The target is a bacterial fluoroacetyl-CoA-specific thioesterase-like domain-containing protein.

Target sequence: MEFDIKTGVQGHETRMVEKKDTAKHFGSGLAEVYATPSMVALMEYTAFKSVEAYLPEGFSTVGIQINVQHKKASLPGSIISCISEVRKVDGKKIHFQITANDEQGEIGTAEHVRYIINSDDFMNKLSHKK

Starting nanobody, numbered sequentially along the chain: EVQLVESGGGVVQPGGSLRLSCAASGFISNIYYMYWYRQAAGIERELIASIMDNGPTYYVDSVKGRFTISRDNSENTMYLQMNSLRAEDTGLYYCARMEVYYGRPPLAYAYWGQGTLVTVSS

Computed backbone of the complex, before any changes:
């Protein structure tokens, strides 16, 4: 099956930083700043969402790799703008470049790979249908 | 070319009120987010309130219940209503606006005003 996902496909998601998204509340540190895991979750969601409409019914993607730099801290009330771009499509692998910004500039980047799956087939193989 | 001009600062007694305005011009994006920061002498700017394009707001705990951020899209103006002012609210108040541009690559870029001074003294 051929998939109609081209280099240059973009995603954009925005989230306000809430206290629950901070390292202190997430449990990944003591500072009340936007947690790295929270940024990574937004980055993956952005990439995932950006290609969903291009896939046939019953197909989706799963993340298989992410390489992240969290460069700057953001406080609760900051608004994170996360942007993804498809840089390469290699069979069922979709390669993304992802950037996150707040109102004071770039806060992080990632290289991310998602794998195209048939959702039923994927879940059936994991569960060993009984 | 985006310009932000704050106004409405001044001198007020403790317990008083002020309304700050931030007028925006030169913008080209319909997707934008607005912020109020303040800076007391000798301290870095602190974010005190923000508002998303679809209405959700944030307030830092020290101003929650006393300050209200709002926006009037027909006049391209954001407001900060400040009630029950305290001496510790004294500072330079800046507005900021982050615009999102849908291009290749898409960009998020922030613009800052010059600030308006608020002094709370008896």

Every structure and binding outcome here was predicted by computation, and none was measured.

## Mutant 1: Y102L

Here Y102L, in CDR3, was examined, and predicted binding was enhanced. The binder's Tyr102 had lain against the target's His12 and hydrogen-bonded to it. Leucine gave up that bond but kept the packing and also reached the target's Ile83, while the binder's Ile31 met His12. Nonpolar fit on these strands seemed to matter more than the hydrogen bond. This mutant became the template, the design on which further changes were made.

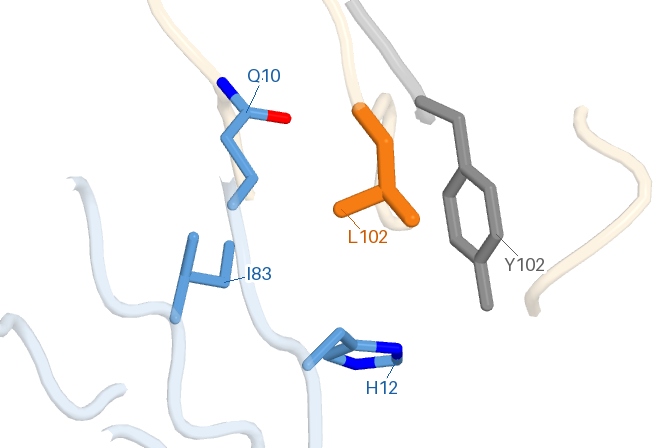
Y102L, with the old side chain in gray, the new one in orange and the target's Gln10, His12 and Ile83 in blue. Here and below, any dashes link polar atoms that lie close in one sampled model; only those that persist from model to model count as bonds in the text.

## Mutant 2: V100Y

After V100Y, the binder was predicted to hold the target far more loosely than the template did. Val100 in CDR3 had rested on the target's His12, and with tyrosine there the binder could not be placed reliably. The ring was probably too bulky for a space that suited valine, which was retained.

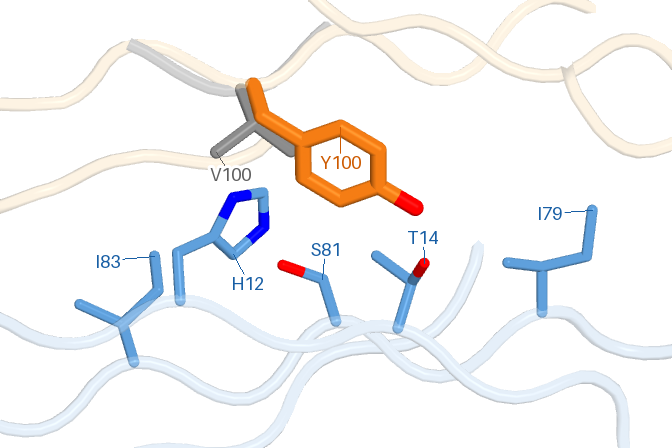
V100Y beside the target's His12, Thr14, Ile79, Ser81 and Ile83.

## Mutant 3: Y58F

Once Y58F was introduced in CDR2, the nanobody became a weaker predicted binder. Phenylalanine covered the target's Met16, Pro76 and Gly77 just as tyrosine had, so the contacts did not explain the loss. The hydroxyl may have had a polar role near the target's loop backbone. Tyr58 stayed.

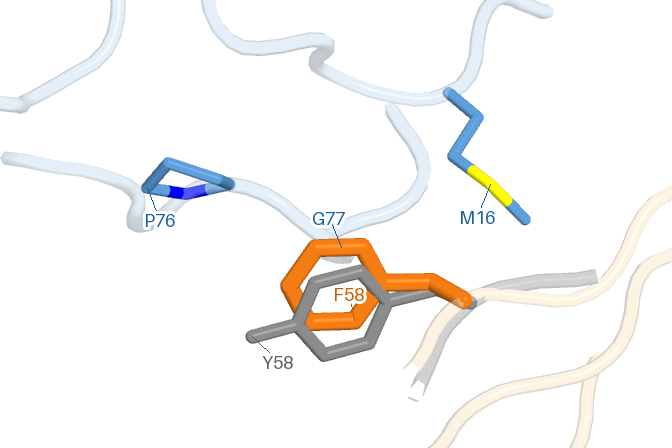
Y58F with the target's Met16, Pro76 and Gly77.

## Mutant 4: I51L and L102F

I51L and L102F were examined together, and modelled binding was essentially unaffected. In CDR2, Ile51 had only grazed the target's Met16 and Ile79, and leucine grazed Ile79 alone. In CDR3, Phe102 kept the contact with the target's His12 but lost Ile83. Neither change was tested alone, and neither was carried forward.

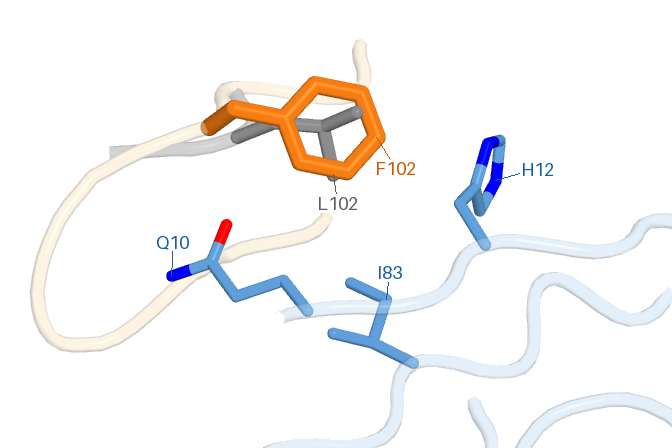
L102F near the target's Gln10, His12 and Ile83.

## Mutant 5: Y35M

After Y35M, the computed hold on the target was looser than the template's. Tyr35 in CDR1 had spanned the target's Ile79 and Glu103, whereas methionine reached only Glu103. A flexible chain apparently could not cover the same surface as a flat ring, and the change was dropped.

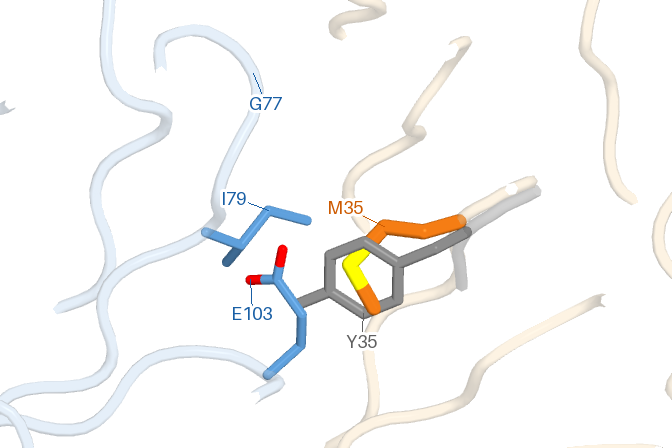
Y35M beside the target's Gly77, Ile79 and Glu103.

## Mutant 6: Y35P and S50G

Once Y35P and S50G were introduced, the nanobody became a much weaker predicted binder. No dependable model of the complex emerged. The pair removed both the CDR1 ring that lay on the target's Ile79 and Glu103 and the CDR2 hydroxyl that bonded to the backbone of the target's Gly77. Proline may also have distorted the binder's own backbone. Neither change was kept.

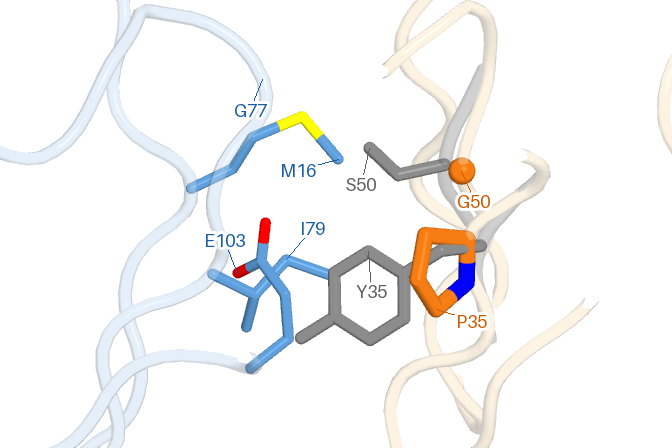
Y35P and S50G laid onto the template's pose, with the target's Met16, Gly77, Ile79 and Glu103.

## Mutant 7: M98W

Here M98W, in CDR3, was examined, and predicted binding was diminished. Methionine had touched the target's Ile79 and Asp102, and tryptophan added Ser81, Asn101 and Glu103. However, the binder's Tyr37, Val100 and Ala108 lost their packing against the target's Glu103, His12 and Asn101, respectively. The large ring seemed to gain its contacts by holding its neighbours away. Met98 remained.

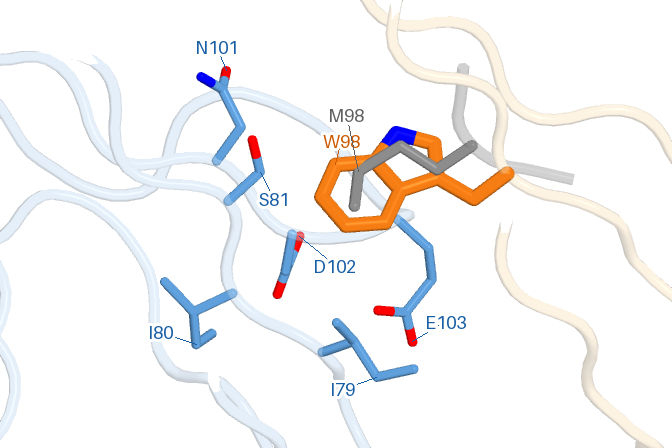
M98W among the target's Ile79, Ser81, Asn101, Asp102 and Glu103.

## Mutant 8: M52A and Y58V

After M52A and Y58V, the modelled grip was far looser than the template's. In CDR2, Met52 had covered the target's Thr14, Met16 and Ile79, and Tyr58 its Met16, Pro76 and Gly77. With both shortened, the binder's placement became uncertain, plausibly because the nonpolar patch around Met16 was left uncovered. The template stood.

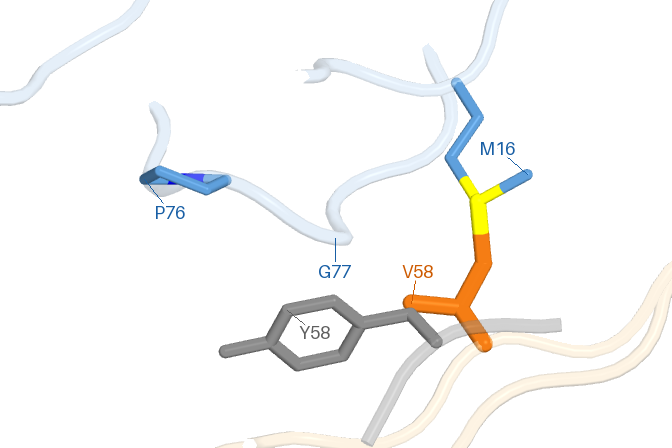
Y58V with the target's Met16, Pro76 and Gly77.

## Mutant 9: R104P and L107G

Once R104P and L107G were introduced in CDR3, the nanobody became a tighter predicted binder. Arg104 had touched the target's Gly8 and formed a salt bridge with its Glu85, while proline made no lasting contact. Leu107 had had no stable partner, and glycine only brushed the target's Ile83. The binder's Ile31 also left the target's His12, and its Gly103 lost a backbone hydrogen bond to the target's Gln10.

These contacts did not account for the gain. Proline restricts a backbone and glycine permits unusual turns, so the pair may have favored a more suitable loop shape. Both entered the template.

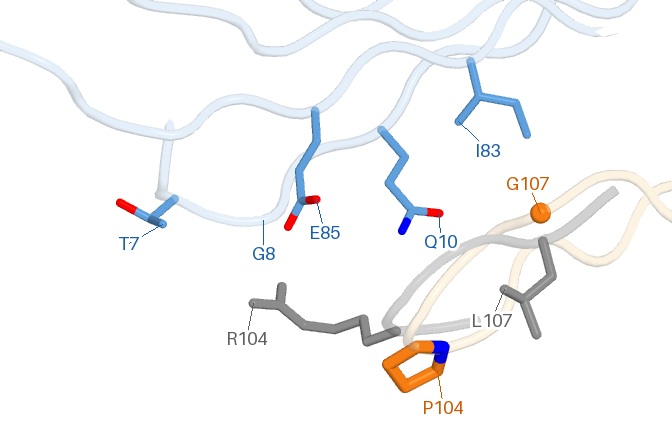
R104P and L107G near the target's Gly8, Gln10, Ile83 and Glu85.

## Mutant 10: Y35N and A108G

Y35N and A108G were examined together, and computed binding was greatly diminished. The binder's Tyr35 had rested on the target's Ile79 and Glu103, and Ala108 in CDR3 on the target's Asn101. The mutant had no trustworthy bound arrangement. Lost nonpolar surface was a likely cause, though the share of each change was unknown. Both were discarded.

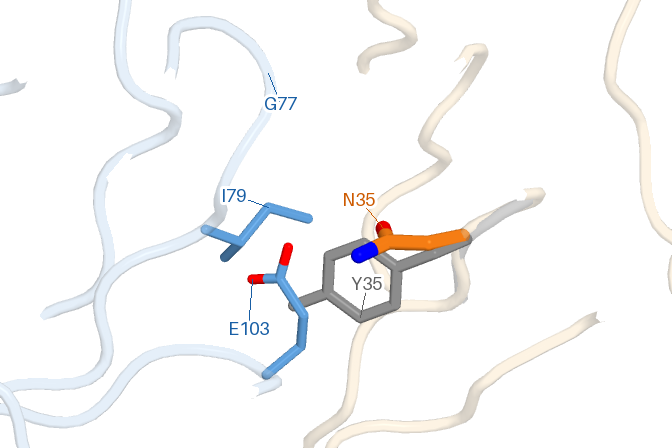
Y35N superimposed on the template's pose, with the target's Gly77, Ile79 and Glu103.

## Mutant 11: Y35G and Y58N

After Y35G and Y58N, the binder was expected to hold on far more loosely than the template. Its Tyr35 had covered the target's Ile79 and Glu103. Its Tyr58 had covered the target's Met16, Pro76 and Gly77, and in this template also hydrogen-bonded to the Pro76 backbone. Removing both rings probably left too little surface to seat the binder, whose position could not be settled. The template was unchanged.

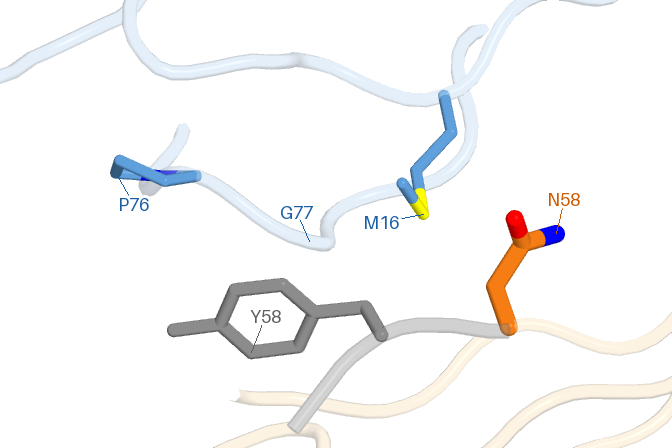
Y58N beside the target's Met16, Pro76 and Gly77.

## Mutant 12: Y58T

Once Y58T was introduced, the nanobody became a weaker binder in the prediction. Threonine still met the target's Met16 and Gly77 but lost both the packing and the hydrogen bond at Pro76, presumably for lack of reach. A new contact between the binder's Met98 and the target's Asn101 did not compensate, and Tyr58 was kept.

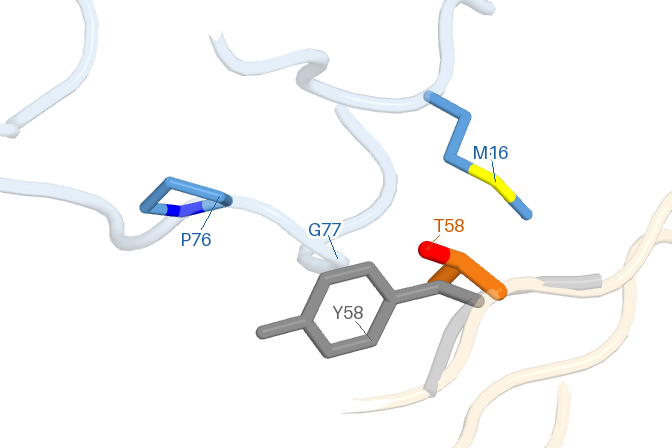
Y58T with the target's Met16, Pro76 and Gly77.

## Mutant 13: L102S

Here L102S was examined, and modelled binding was diminished. Leucine had bridged the target's His12 and Ile83, whereas serine merely skimmed its Gln10. This suggested that the CDR3 position needed enough nonpolar bulk to reach the strands. Leu102 stayed.

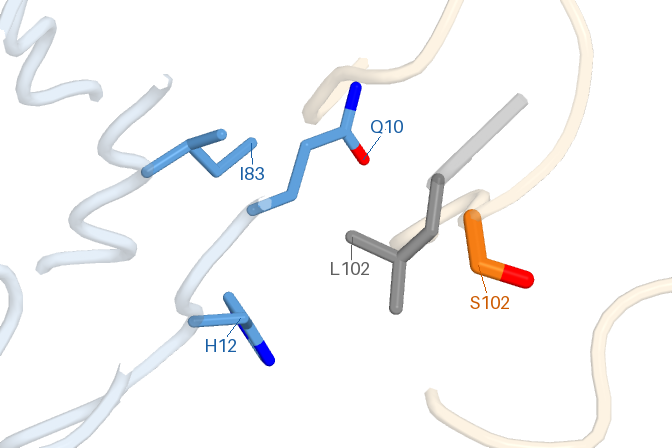
L102S near the target's Gln10, His12 and Ile83.

## Mutant 14: Y33N and L102H

After Y33N and L102H, the predicted hold was looser than the template's. In CDR1, Asn33 kept tyrosine's contact with the target's Ile79 but lost the packing and hydrogen bond at Thr14. In CDR3, His102 only glanced off the target's His12 and missed Ile83. The binder's Met52 gained the target's Arg15, while its Ala108 left the target's Asn101. Poorer coverage at either changed position could have been responsible, and neither change was adopted.

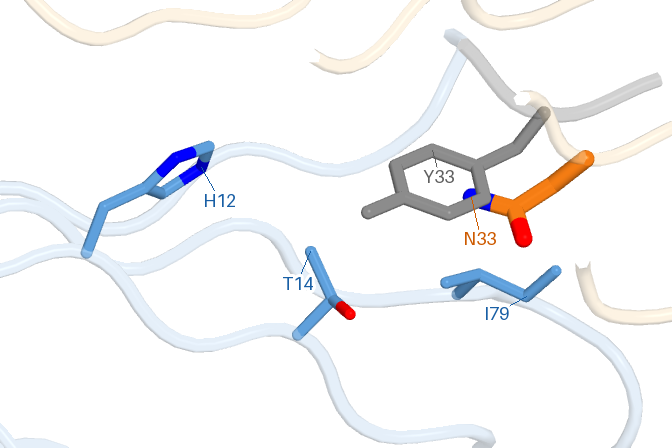
Y33N beside the target's His12, Thr14 and Ile79.

## Mutant 15: A110T

Once A110T was introduced in CDR3, the nanobody became a tighter predicted binder. Threonine preserved alanine's packing against the target's Glu103 and added a hydrogen bond to that residue's backbone, the likely source of the gain. Elsewhere, the binder's Ile31 returned to the target's His12, and its Met98 lost touch with Glu103. The change joined the template.

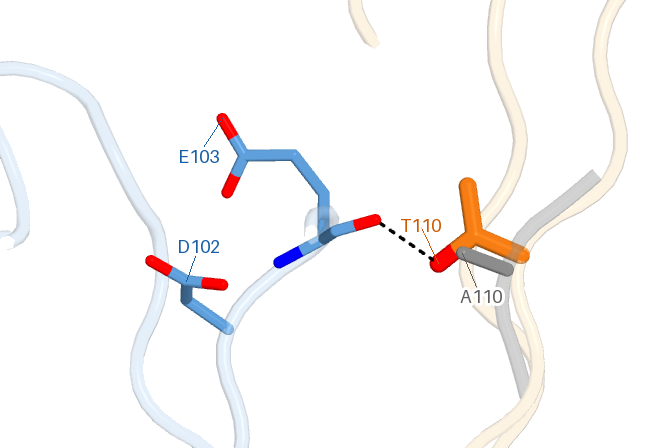
A110T with the target's Asp102 and Glu103.

## Mutant 16: P56K and G107Y

P56K and G107Y were examined together, and computed binding was enhanced. In CDR2, Pro56 had hardly reached the target's Met16, whereas lysine lay along Met16 and Glu18 and formed a salt bridge with the latter. In CDR3, Tyr107 turned glycine's faint contact into packing against the target's Ile83 and Thr99.

Nearby, the binder's Met98 shifted from the target's Ile79 to Glu103, and its Pro106 left Ile83. The backbone hydrogen bond to the target's Gln10 passed from the binder's Leu102 to Gly103. The charge pair, the added ring or both may have helped, and both changes entered the template.

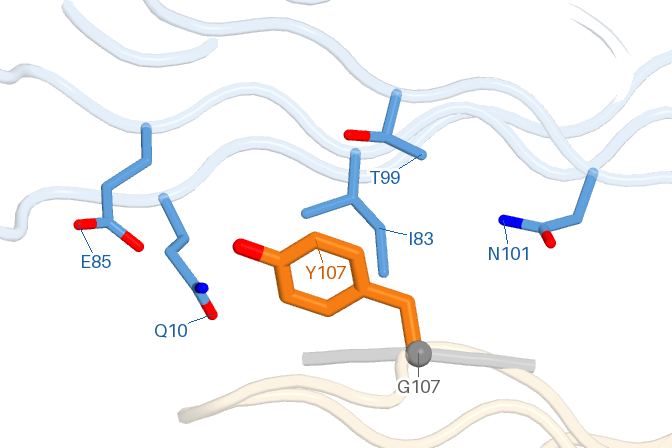
G107Y among the target's Gln10, Ile83, Glu85, Thr99 and Asn101.

## Mutant 17: Y35F

After Y35F, the binder was predicted to hold on about as tightly as the template. Phenylalanine maintained the packing against the target's Ile79 and Glu103, and the binder's Met98 regained Ile79. Set beside Y35M, this implied that the ring mattered here and the hydroxyl added little. The template kept Tyr35.

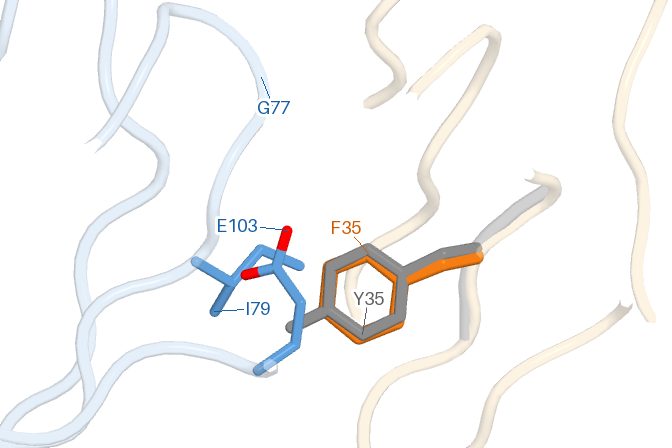
Y35F beside the target's Gly77, Ile79 and Glu103.

## Mutant 18: Y107W and T110V

Once Y107W and T110V were introduced in CDR3, the nanobody became a weaker predicted binder. Trp107 lost the target's Thr99 and scarcely met its Ile83. Val110 still lay against the target's Glu103 but had no hydroxyl for the backbone hydrogen bond. The binder's Met98 traded Glu103 for the target's Ser81 and Asn101, and its Pro106 gained the target's Gln10. An oversized ring, the missing bond or both could have explained the decline. The pair was dropped.

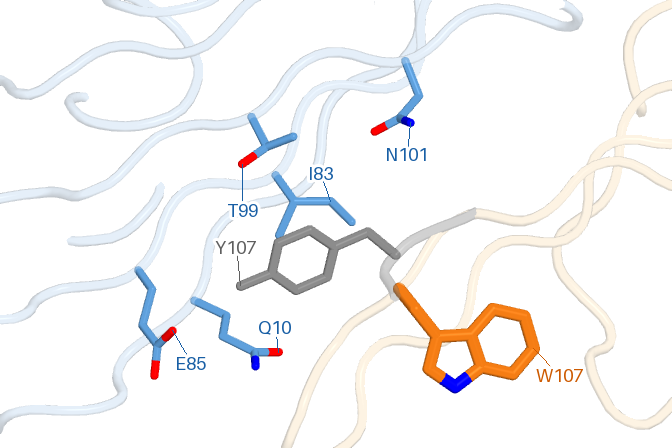
Y107W among the target's Gln10, Ile83, Glu85, Thr99 and Asn101.

## The final design and what the predictions favored

The best design was mutant 16, which carried P56K, Y102L, R104P, L107Y and A110T relative to the start. Its predicted binding was far better than the starting nanobody's, and its interface was modelled with confidence.

Final sequence: EVQLVESGGGVVQPGGSLRLSCAASGFISNIYYMYWYRQAAGIERELIASIMDNGKTYYVDSVKGRFTISRDNSENTMYLQMNSLRAEDTGLYYCARMEVYLGPPPYAYTYWGQGTLVTVSS

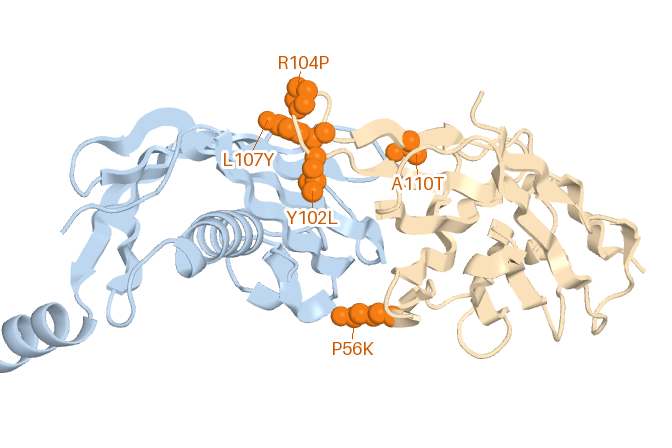
The whole final complex, with the target in pale blue, the binder in pale orange and the side chains that differ from the start as orange spheres.

The predictions favored aromatic and nonpolar cover over the target's Met16, Ile79 and neighbouring loops. On the binder, that meant tyrosine or phenylalanine at 35 and specifically tyrosine at 58. Tyr33 and Met52 shared this surface, though each was changed only in a pair. Around the target's His12 and Ile83, the preferred binder residues were a compact Val100 and a nonpolar Leu102, with Pro104 and Tyr107 supported only by paired changes.

Polar contacts bordered this core. A small hydroxyl-bearing side chain at binder position 110 suited the target's Glu103 backbone, and Lys56, also introduced in a pair, matched the target's Glu18. The binder's Tyr37 bonded to the target's Glu103 and Gln104, Ser50 to the Gly77 backbone and Asp61 to Lys19, although their individual worth was untested.

The predictions argued against removing the rings at binder positions 35 and 58, putting a small polar residue at 102, or crowding 98 or 100 with a large aromatic side chain.